The target is the phosphocarrier protein HPr of Peptacetobacter hiranonis.

Target sequence: MITKDIVVNTIGGIHVGIAVRIKTIIQNREERVFIKYNSEVVNCKNVLKVVALNIMHGQMITLMVDGINEEEVLEKIEKIIT

Starting nanobody, numbered sequentially along the chain: QVQLVESGGGLVQAGGSLRLSCAASGYTSSIYAMGWYRQAPGKERELVAGIEIRSGSTYYADSVKGRFTISRDNAKNTVYLQMNSLKPEDTAVYYCAAFLGRASVPDYWGQGTQVTVSS

The predicted pose of the binder on its target:
Amino acid sequence: MITKDIVVNTIGGIHVGIAVRIKTIIQNREERVFIKYNSEVVNCKNVLKVVALNIMHGQMITLMVDGINEEEVLEKIEKIIT
Amino acid sequence: QVQLVESGGGLVQAGGSLRLSCAASGYTSSIYAMGWYRQAPGKERELVAGIEIRSGSTYYADSVKGRFTISRDNAKNTVYLQMNSLKPEDTAVYYCAAFLGRASVPDYWGQGTQVTVSS
Repeated sequence: MITKDIVVNTIGGIHVGIAVRIKTIIQNREERVFIKYNSEVVNCKNVLKVVALNIMHGQMITLMVDGINEEEVLEKIEKIIT
Repeated sequence: QVQLVESGGGLVQAGGSLRLSCAASGYTSSIYAMGWYRQAPGKERELVAGIEIRSGSTYYADSVKGRFTISRDNAKNTVYLQMNSLKPEDTAVYYCAAFLGRASVPDYWGQGTQVTVSS
């Protein structure tokens, strides 16, 4: 498992459009991907749970990725949200 | 453009039930999910329930799990929120929302419907 603290820089934060882009990257992969925010940990395959975190522009999250290609997957998702 | 019209709000005694409806019209083919937010006076708006249109996957806030049920009518682009075992803390304006799932397109909101739960 690899983790990284990332400041969200997308306009509107991690809204449903961003959550869907993240799911699209991971939906057919074996890697497991989680966002930690305000003591909550959410699996990124669940779009509406990610949206419910209410993560705004400029807020910090912890991105957590576990799997064979975890570094590649983390980098792809970081590019979406920064 | 998507237009959302809520209905079904009102005054109810604690322990009672209400069913909210939200009818979507306009360019509805691009809707990824629909849901219900609520906002009590002086509080932030919170997502209480949601449903993904294609998959049928649902979300519920912990405060409403087991009491609220979201469902939809595929033929009419309408979602429902069945609210059972209502409590005074459920008192809020309830807003329907449509989520398009595109980064550059804003989500759509209804005008809101008041739900008041008396003790």

All structures and binding effects described here are predicted by computation, not measured in a laboratory.

## Mutant 1

Tyr59Leu and Leu100Ser alter two binder loops. Tyr59, in CDR2, lies against the target's Leu48, Lys49 and Ala52, while Leu100, in CDR3, grazes target Val16. Together the mutations greatly decrease predicted affinity. No reliable binding geometry emerges, and the starting design remains the running best. Losing the broad tyrosine ring is a plausible cause, although the two mutations cannot be separated.

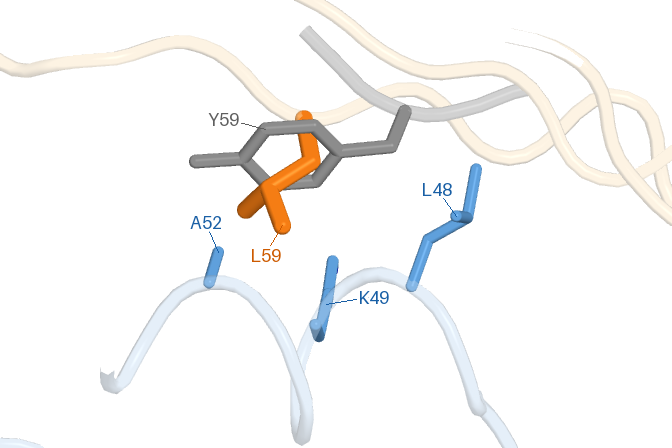
Tyr59Leu beside target Leu48, Lys49 and Ala52, with the old side chain gray, the new one orange and target residues blue. In every panel, a dashed line is a polar contact in that particular model; the discussion ignores those that don't recur across predictions.

## Mutant 2

Ser30Ile changes a CDR1 residue with no steady target contact, and Phe99Leu changes a CDR3 residue resting on target Val16. Predicted affinity is sharply down, and the binder has no dependable placement. Leucine may lack the reach or shape to cover Val16, though the new isoleucine could also contribute.

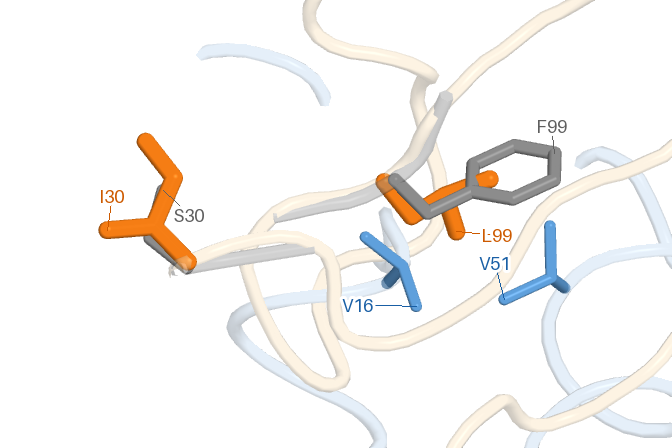
Phe99Leu and Ser30Ile overlaid on the earlier pose, with target Val16 and Val51.

## Mutant 3

Glu52Ile accompanies Phe99Leu, which again replaces the ring on target Val16. Glu52, in CDR2, forms a salt bridge with target Lys23 and leans on target Leu48. When the pair is modeled, the complex is severely destabilized, leaving its contacts uncertain. Isoleucine cannot pair with a lysine's charge, but the recurring Phe99Leu may equally be responsible.

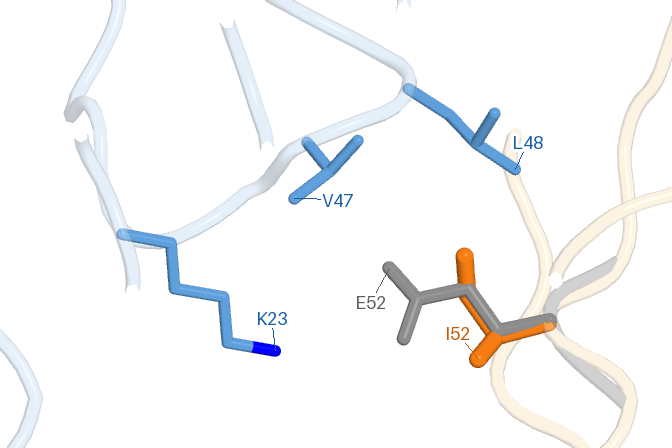
Glu52Ile overlaid on the earlier pose, with target Lys23, Val47 and Leu48.

## Mutant 4

Phe99Thr and Ala103Trp both fall in CDR3, where Phe99 covers target Val16 and Ala103 skims target His15, Gly17, Ile18 and Arg21. Computed binding is far weaker than that of the running best, with no settled orientation. Threonine offers less nonpolar surface than phenylalanine, and tryptophan may be too bulky so near the target helix.

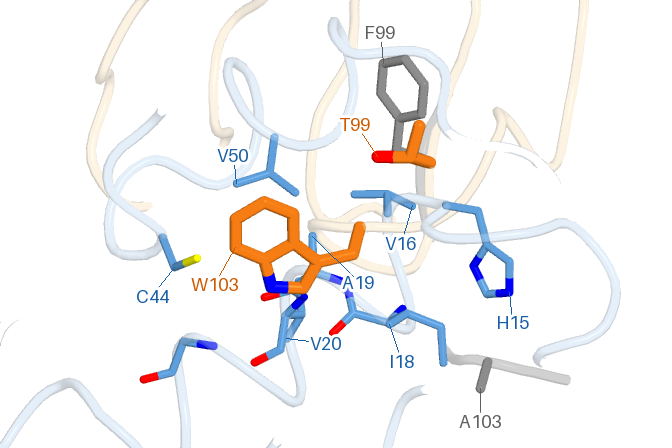
Ala103Trp and Phe99Thr overlaid on the earlier pose, with target residues including His15, Val16, Ile18 and Val20.

## Mutant 5

Ala33Val in CDR1 and Asp107Gln in CDR3 replace residues in light contact with target Leu48 and Val16, respectively. According to the model, the pair probably impairs recognition severely. No convincing complex results, and such slight original contacts do not explain so large a loss.

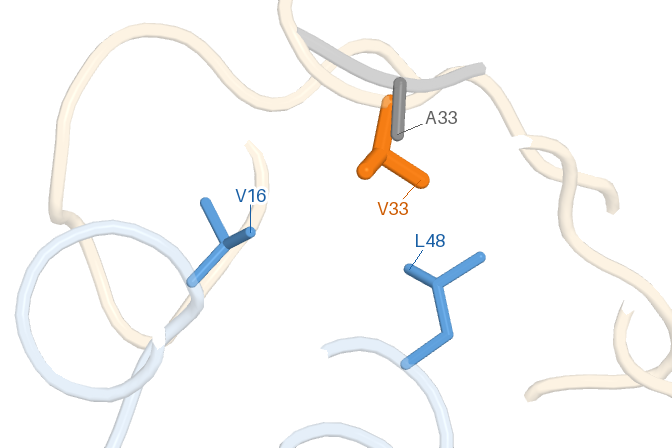
Ala33Val overlaid on the earlier pose, with target Val16 and Leu48.

## Mutant 6

Tyr32Glu replaces the CDR1 ring that sits against target Val20 and Val47. This single mutation greatly decreases predicted affinity, and the binder's position becomes uncertain. The likely reason is that the valines suit a broad nonpolar face and cannot repay the cost of stripping water from a carboxylate.

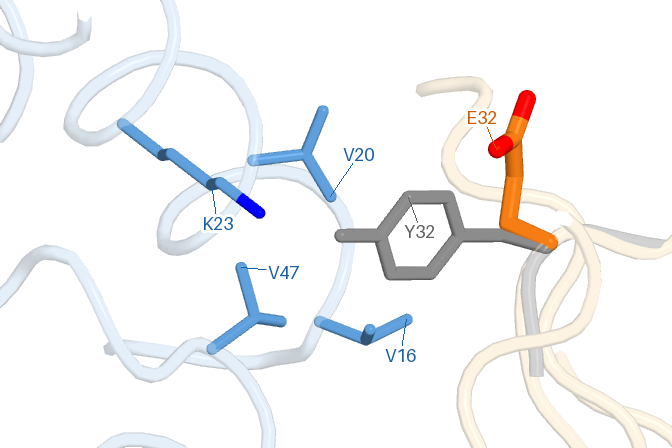
Tyr32Glu overlaid on the earlier pose, with target Val16, Val20, Lys23 and Val47.

## Mutant 7

Ser57Gly and Tyr59Phe lie in CDR2, where Ser57 brushes target Leu48 and Tyr59 spans target Leu48, Lys49 and Ala52. Expected affinity drops steeply, and no new contacts can be assigned. Phenylalanine keeps the ring, so the tyrosine hydroxyl may matter, or glycine may make the loop too flexible.

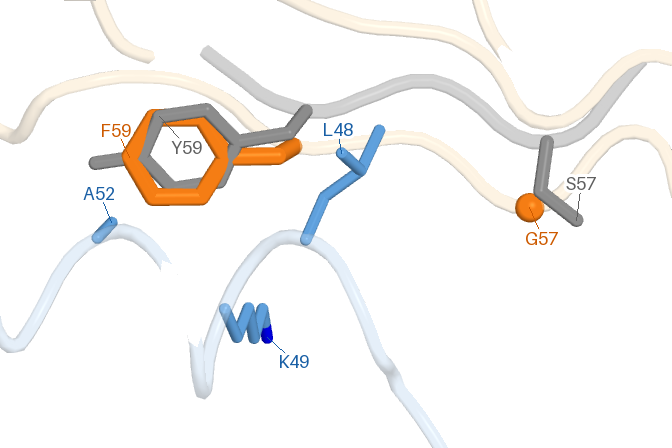
Tyr59Phe and Ser57Gly with target Leu48, Lys49 and Ala52.

## Mutant 8

Ile51Leu in CDR2 is paired with Arg102Ser in CDR3. Ile51 just reaches target Leu48, and Arg102 just reaches target His15 and Gly17. The modeled complex is essentially unaffected, and neither mutation is kept. Both new residues make the same faint contacts, suggesting that the original side chains contribute little that is specific.

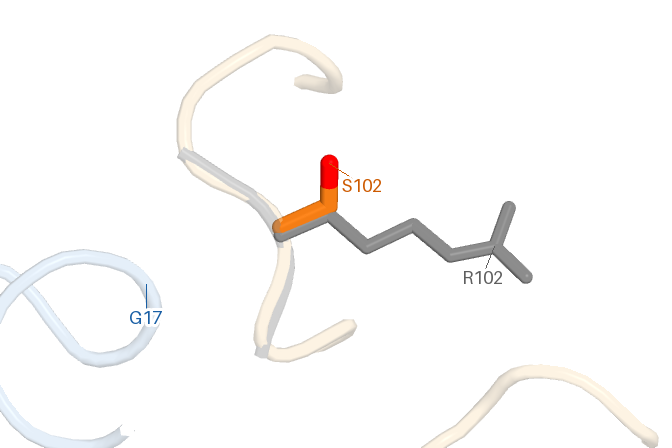
Arg102Ser with target Gly17.

## Mutant 9

Arg102Asn alone puts a short, neutral amide in place of the binder arginine bordering target His15 and Gly17. Predicted binding is on par with that of the running best, which stays unchanged. Asparagine grazes the same residues, so the positive charge appears dispensable.

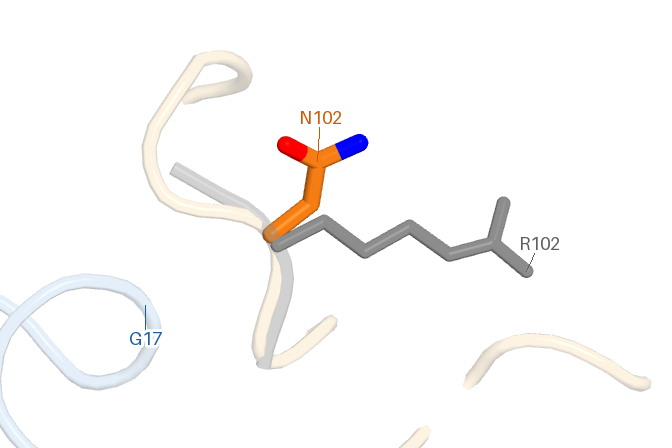
Arg102Asn with target Gly17.

## Mutant 10

Phe99Met and Arg102Asp replace the CDR3 ring on target Val16 and the arginine near target His15 and Gly17. The model indicates that the pair probably enhances recognition, and this mutant becomes the running best.

Met99 still rests on Val16, while Asp102 only brushes Gly17. Elsewhere, binder Glu44 gains a hydrogen bond to target Asn54, and binder Ala103 settles against Gly17. Long, flexible methionine may fit where branched leucine and threonine do not, but neither mutation can be credited alone.

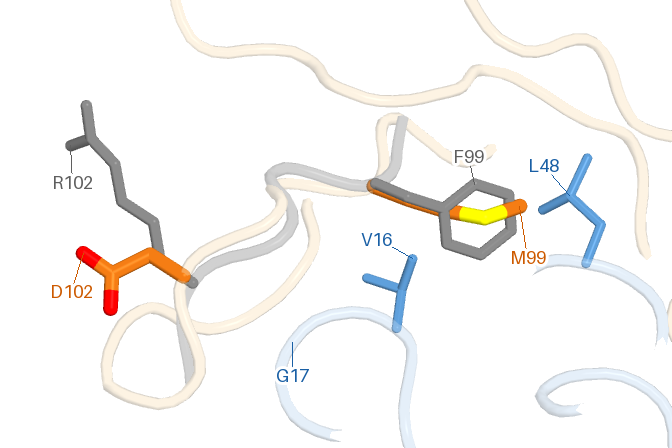
Phe99Met and Arg102Asp with target Val16, Gly17 and Leu48.

## Mutant 11

Ser57Trp enlarges the CDR2 residue at the edge of target Leu48, and Tyr59Gln replaces the ring over target Leu48, Lys49 and Ala52. The combination greatly decreases predicted affinity and yields no trustworthy arrangement. A polar amide probably substitutes poorly for the ring, and tryptophan may add crowding.

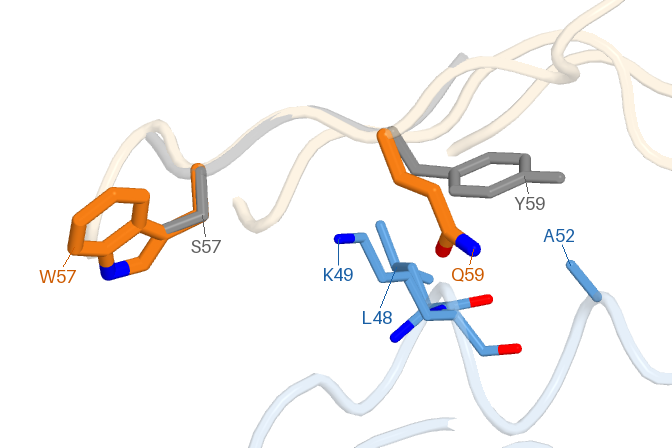
Tyr59Gln and Ser57Trp overlaid on the earlier pose, with target Leu48, Lys49 and Ala52.

## Mutant 12

Tyr32Asp comes with Ala103Pro. In the running best, Tyr32 contacts target Val16, Val20 and Val47, and Ala103 lies against target Gly17. Computed affinity is far down, with no well-defined complex. Aspartate likely suits the valines as poorly as glutamate does, while proline removes a backbone NH and may distort CDR3.

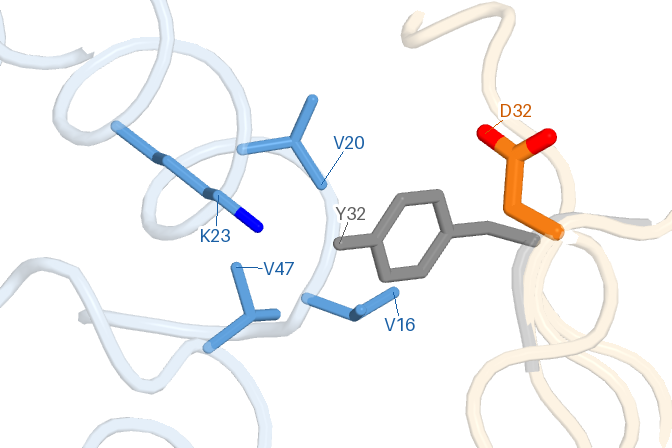
Tyr32Asp overlaid on the earlier pose, with target Val16, Val20, Lys23 and Val47.

## Mutant 13

Leu100Met exchanges one nonpolar side chain for another at a CDR3 position that skims target Val16 and Gly17. When it is modeled, the complex is about as stable as before, and the mutation is not retained. Methionine makes the same marginal contacts, suggesting that this side chain supplies little packing.

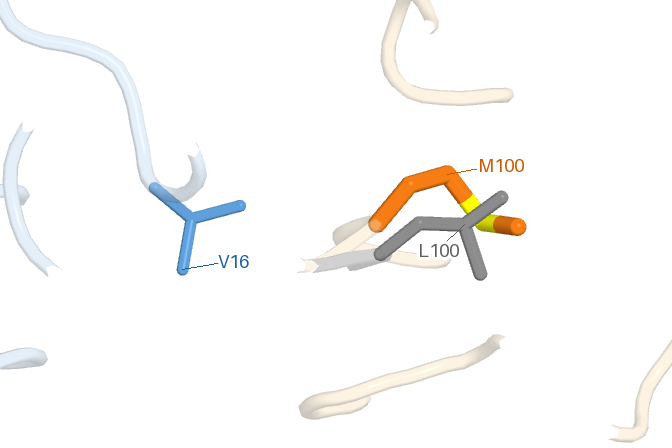
Leu100Met with target Val16.

## Mutant 14

Ser57Phe and Tyr59Gln replace the binder serine beside target Leu48 and the tyrosine across target Leu48, Lys49 and Ala52. Predicted binding is much weaker than that of the running best, and the interface is unresolved. If the loss stems from removing Tyr59, a ring two positions away apparently cannot make up for it.

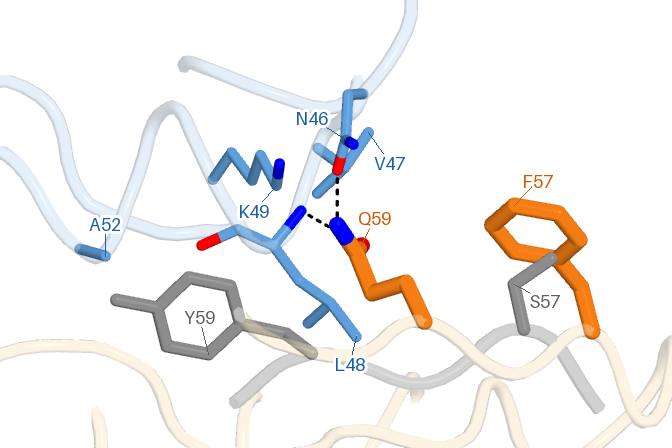
Tyr59Gln and Ser57Phe with target Asn46, Val47, Leu48, Lys49 and Ala52.

## Mutant 15

Leu100Pro places a cyclic residue in CDR3, where leucine lightly touches target Val16 and Gly17. By the model's account it probably enhances recognition, and it joins the running best. Proline touches the same residues just as lightly, so contacts do not explain the gain. Its restricted backbone may hold the loop in a binding shape, as leucine and methionine would not.

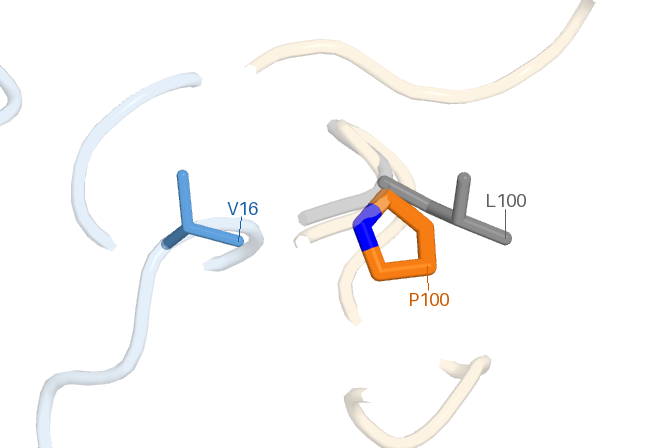
Leu100Pro with target Val16.

## Mutant 16

Gly101Glu and Asp102Asn shift a negative charge one place along CDR3. Both original residues graze target Gly17, and Gly101 also grazes target Val20. The pair increases predicted affinity and is carried forward. Glu101 and Asn102 each make only slight contact with Gly17, which leaves the gain unexplained. Replacing glycine may steady the loop, or the charge may be better placed.

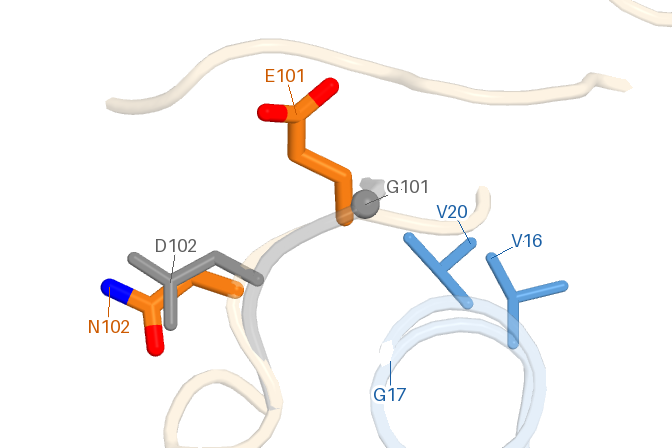
Gly101Glu and Asp102Asn with target Val16, Gly17 and Val20.

## Mutant 17

Tyr59Pro alone replaces the CDR2 ring on target Leu48, Lys49 and Ala52. Expected affinity falls steeply, and the binder cannot be placed with confidence. Proline probably covers too little of this helical surface and may also disturb the binder's backbone.

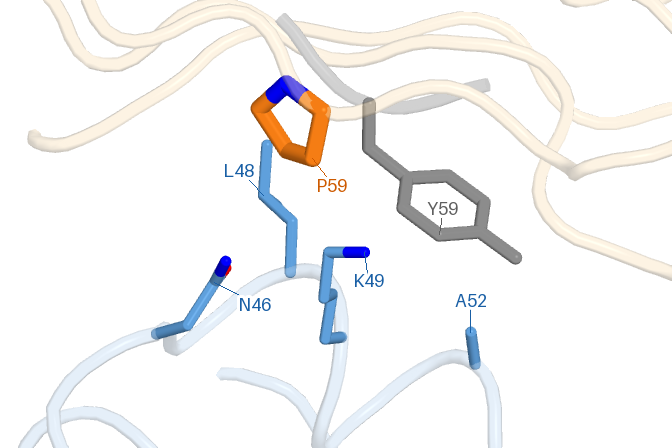
Tyr59Pro with target Asn46, Leu48, Lys49 and Ala52.

## Mutant 18

Tyr32Met and Tyr59Ile replace two binder rings, the first on target Val16, Val20 and Val47, the second on target Leu48, Lys49 and Ala52. The modeled complex is strongly destabilized and has no clear geometry. Both replacements are nonpolar, which suggests that hydrophobicity alone is insufficient at one or both sites.

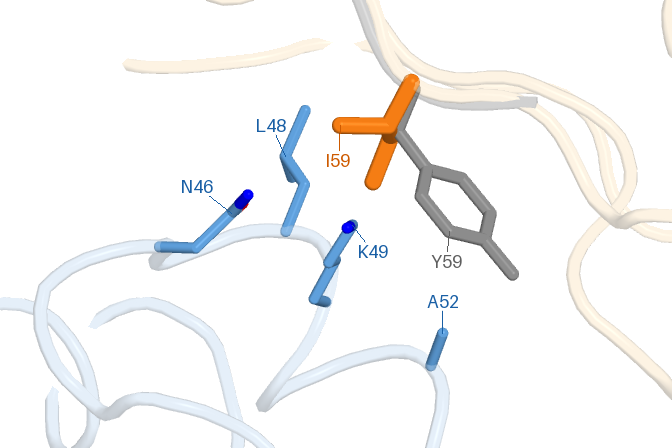
Tyr59Ile overlaid on the earlier pose, with target Asn46, Leu48, Lys49 and Ala52.

## Mutant 19

Tyr32Ile changes the binder ring on the same three target valines, and Asp107Val changes a CDR3 residue that now brushes target His15. Computed binding is far weaker than that of the running best, with no reliable contacts to inspect. Isoleucine may be too compact to span the valines, though losing Asp107 could also matter.

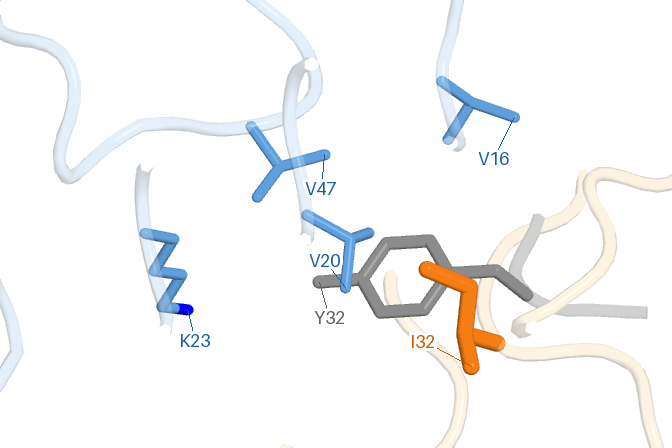
Tyr32Ile with target Val16, Val20, Lys23 and Val47.

## What the target favors

The best design overall is mutant 16, which differs from the start by Phe99Met, Leu100Pro, Gly101Glu and Arg102Asn. It is predicted to bind far better than the starting nanobody, through a confidently modeled interface.

Final sequence: QVQLVESGGGLVQAGGSLRLSCAASGYTSSIYAMGWYRQAPGKERELVAGIEIRSGSTYYADSVKGRFTISRDNAKNTVYLQMNSLKPEDTAVYYCAAMPENASVPDYWGQGTQVTVSS

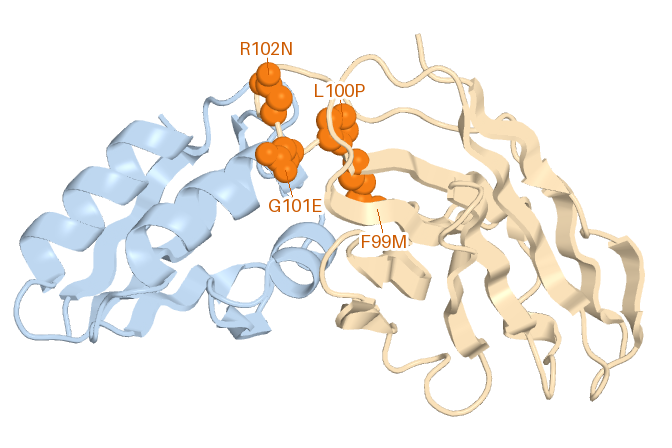
The final complex, with the target pale blue, the binder pale orange and side chains that differ from the start as orange spheres.

The predictions favor broad rings over two largely nonpolar helical patches: binder Tyr32 on target Val16, Val20 and Val47, and binder Tyr59 on target Leu48, Lys49 and Ala52. Around them, binder Ala33 and Glu52 meet target Leu48, and framework Leu47 meets target Ala52. Glu52's initial salt bridge is not among the final contacts.

In CDR3, the favored combination has a long, flexible nonpolar residue at 99 against target Val16, proline at 100, and glutamate with asparagine at 101 and 102. Position 102 accepts several polar residues. Small Ala103 fits against target Gly17, Ile18 and Arg21 and makes a backbone hydrogen bond to target His15.

The predictions argue against replacing either tyrosine, most directly with an acid at 32 or proline at 59. Branched residues at 99, tryptophan or proline at 103, and mutations at 33, 52, 57 or 107 also warrant caution, although that evidence comes only from double mutants.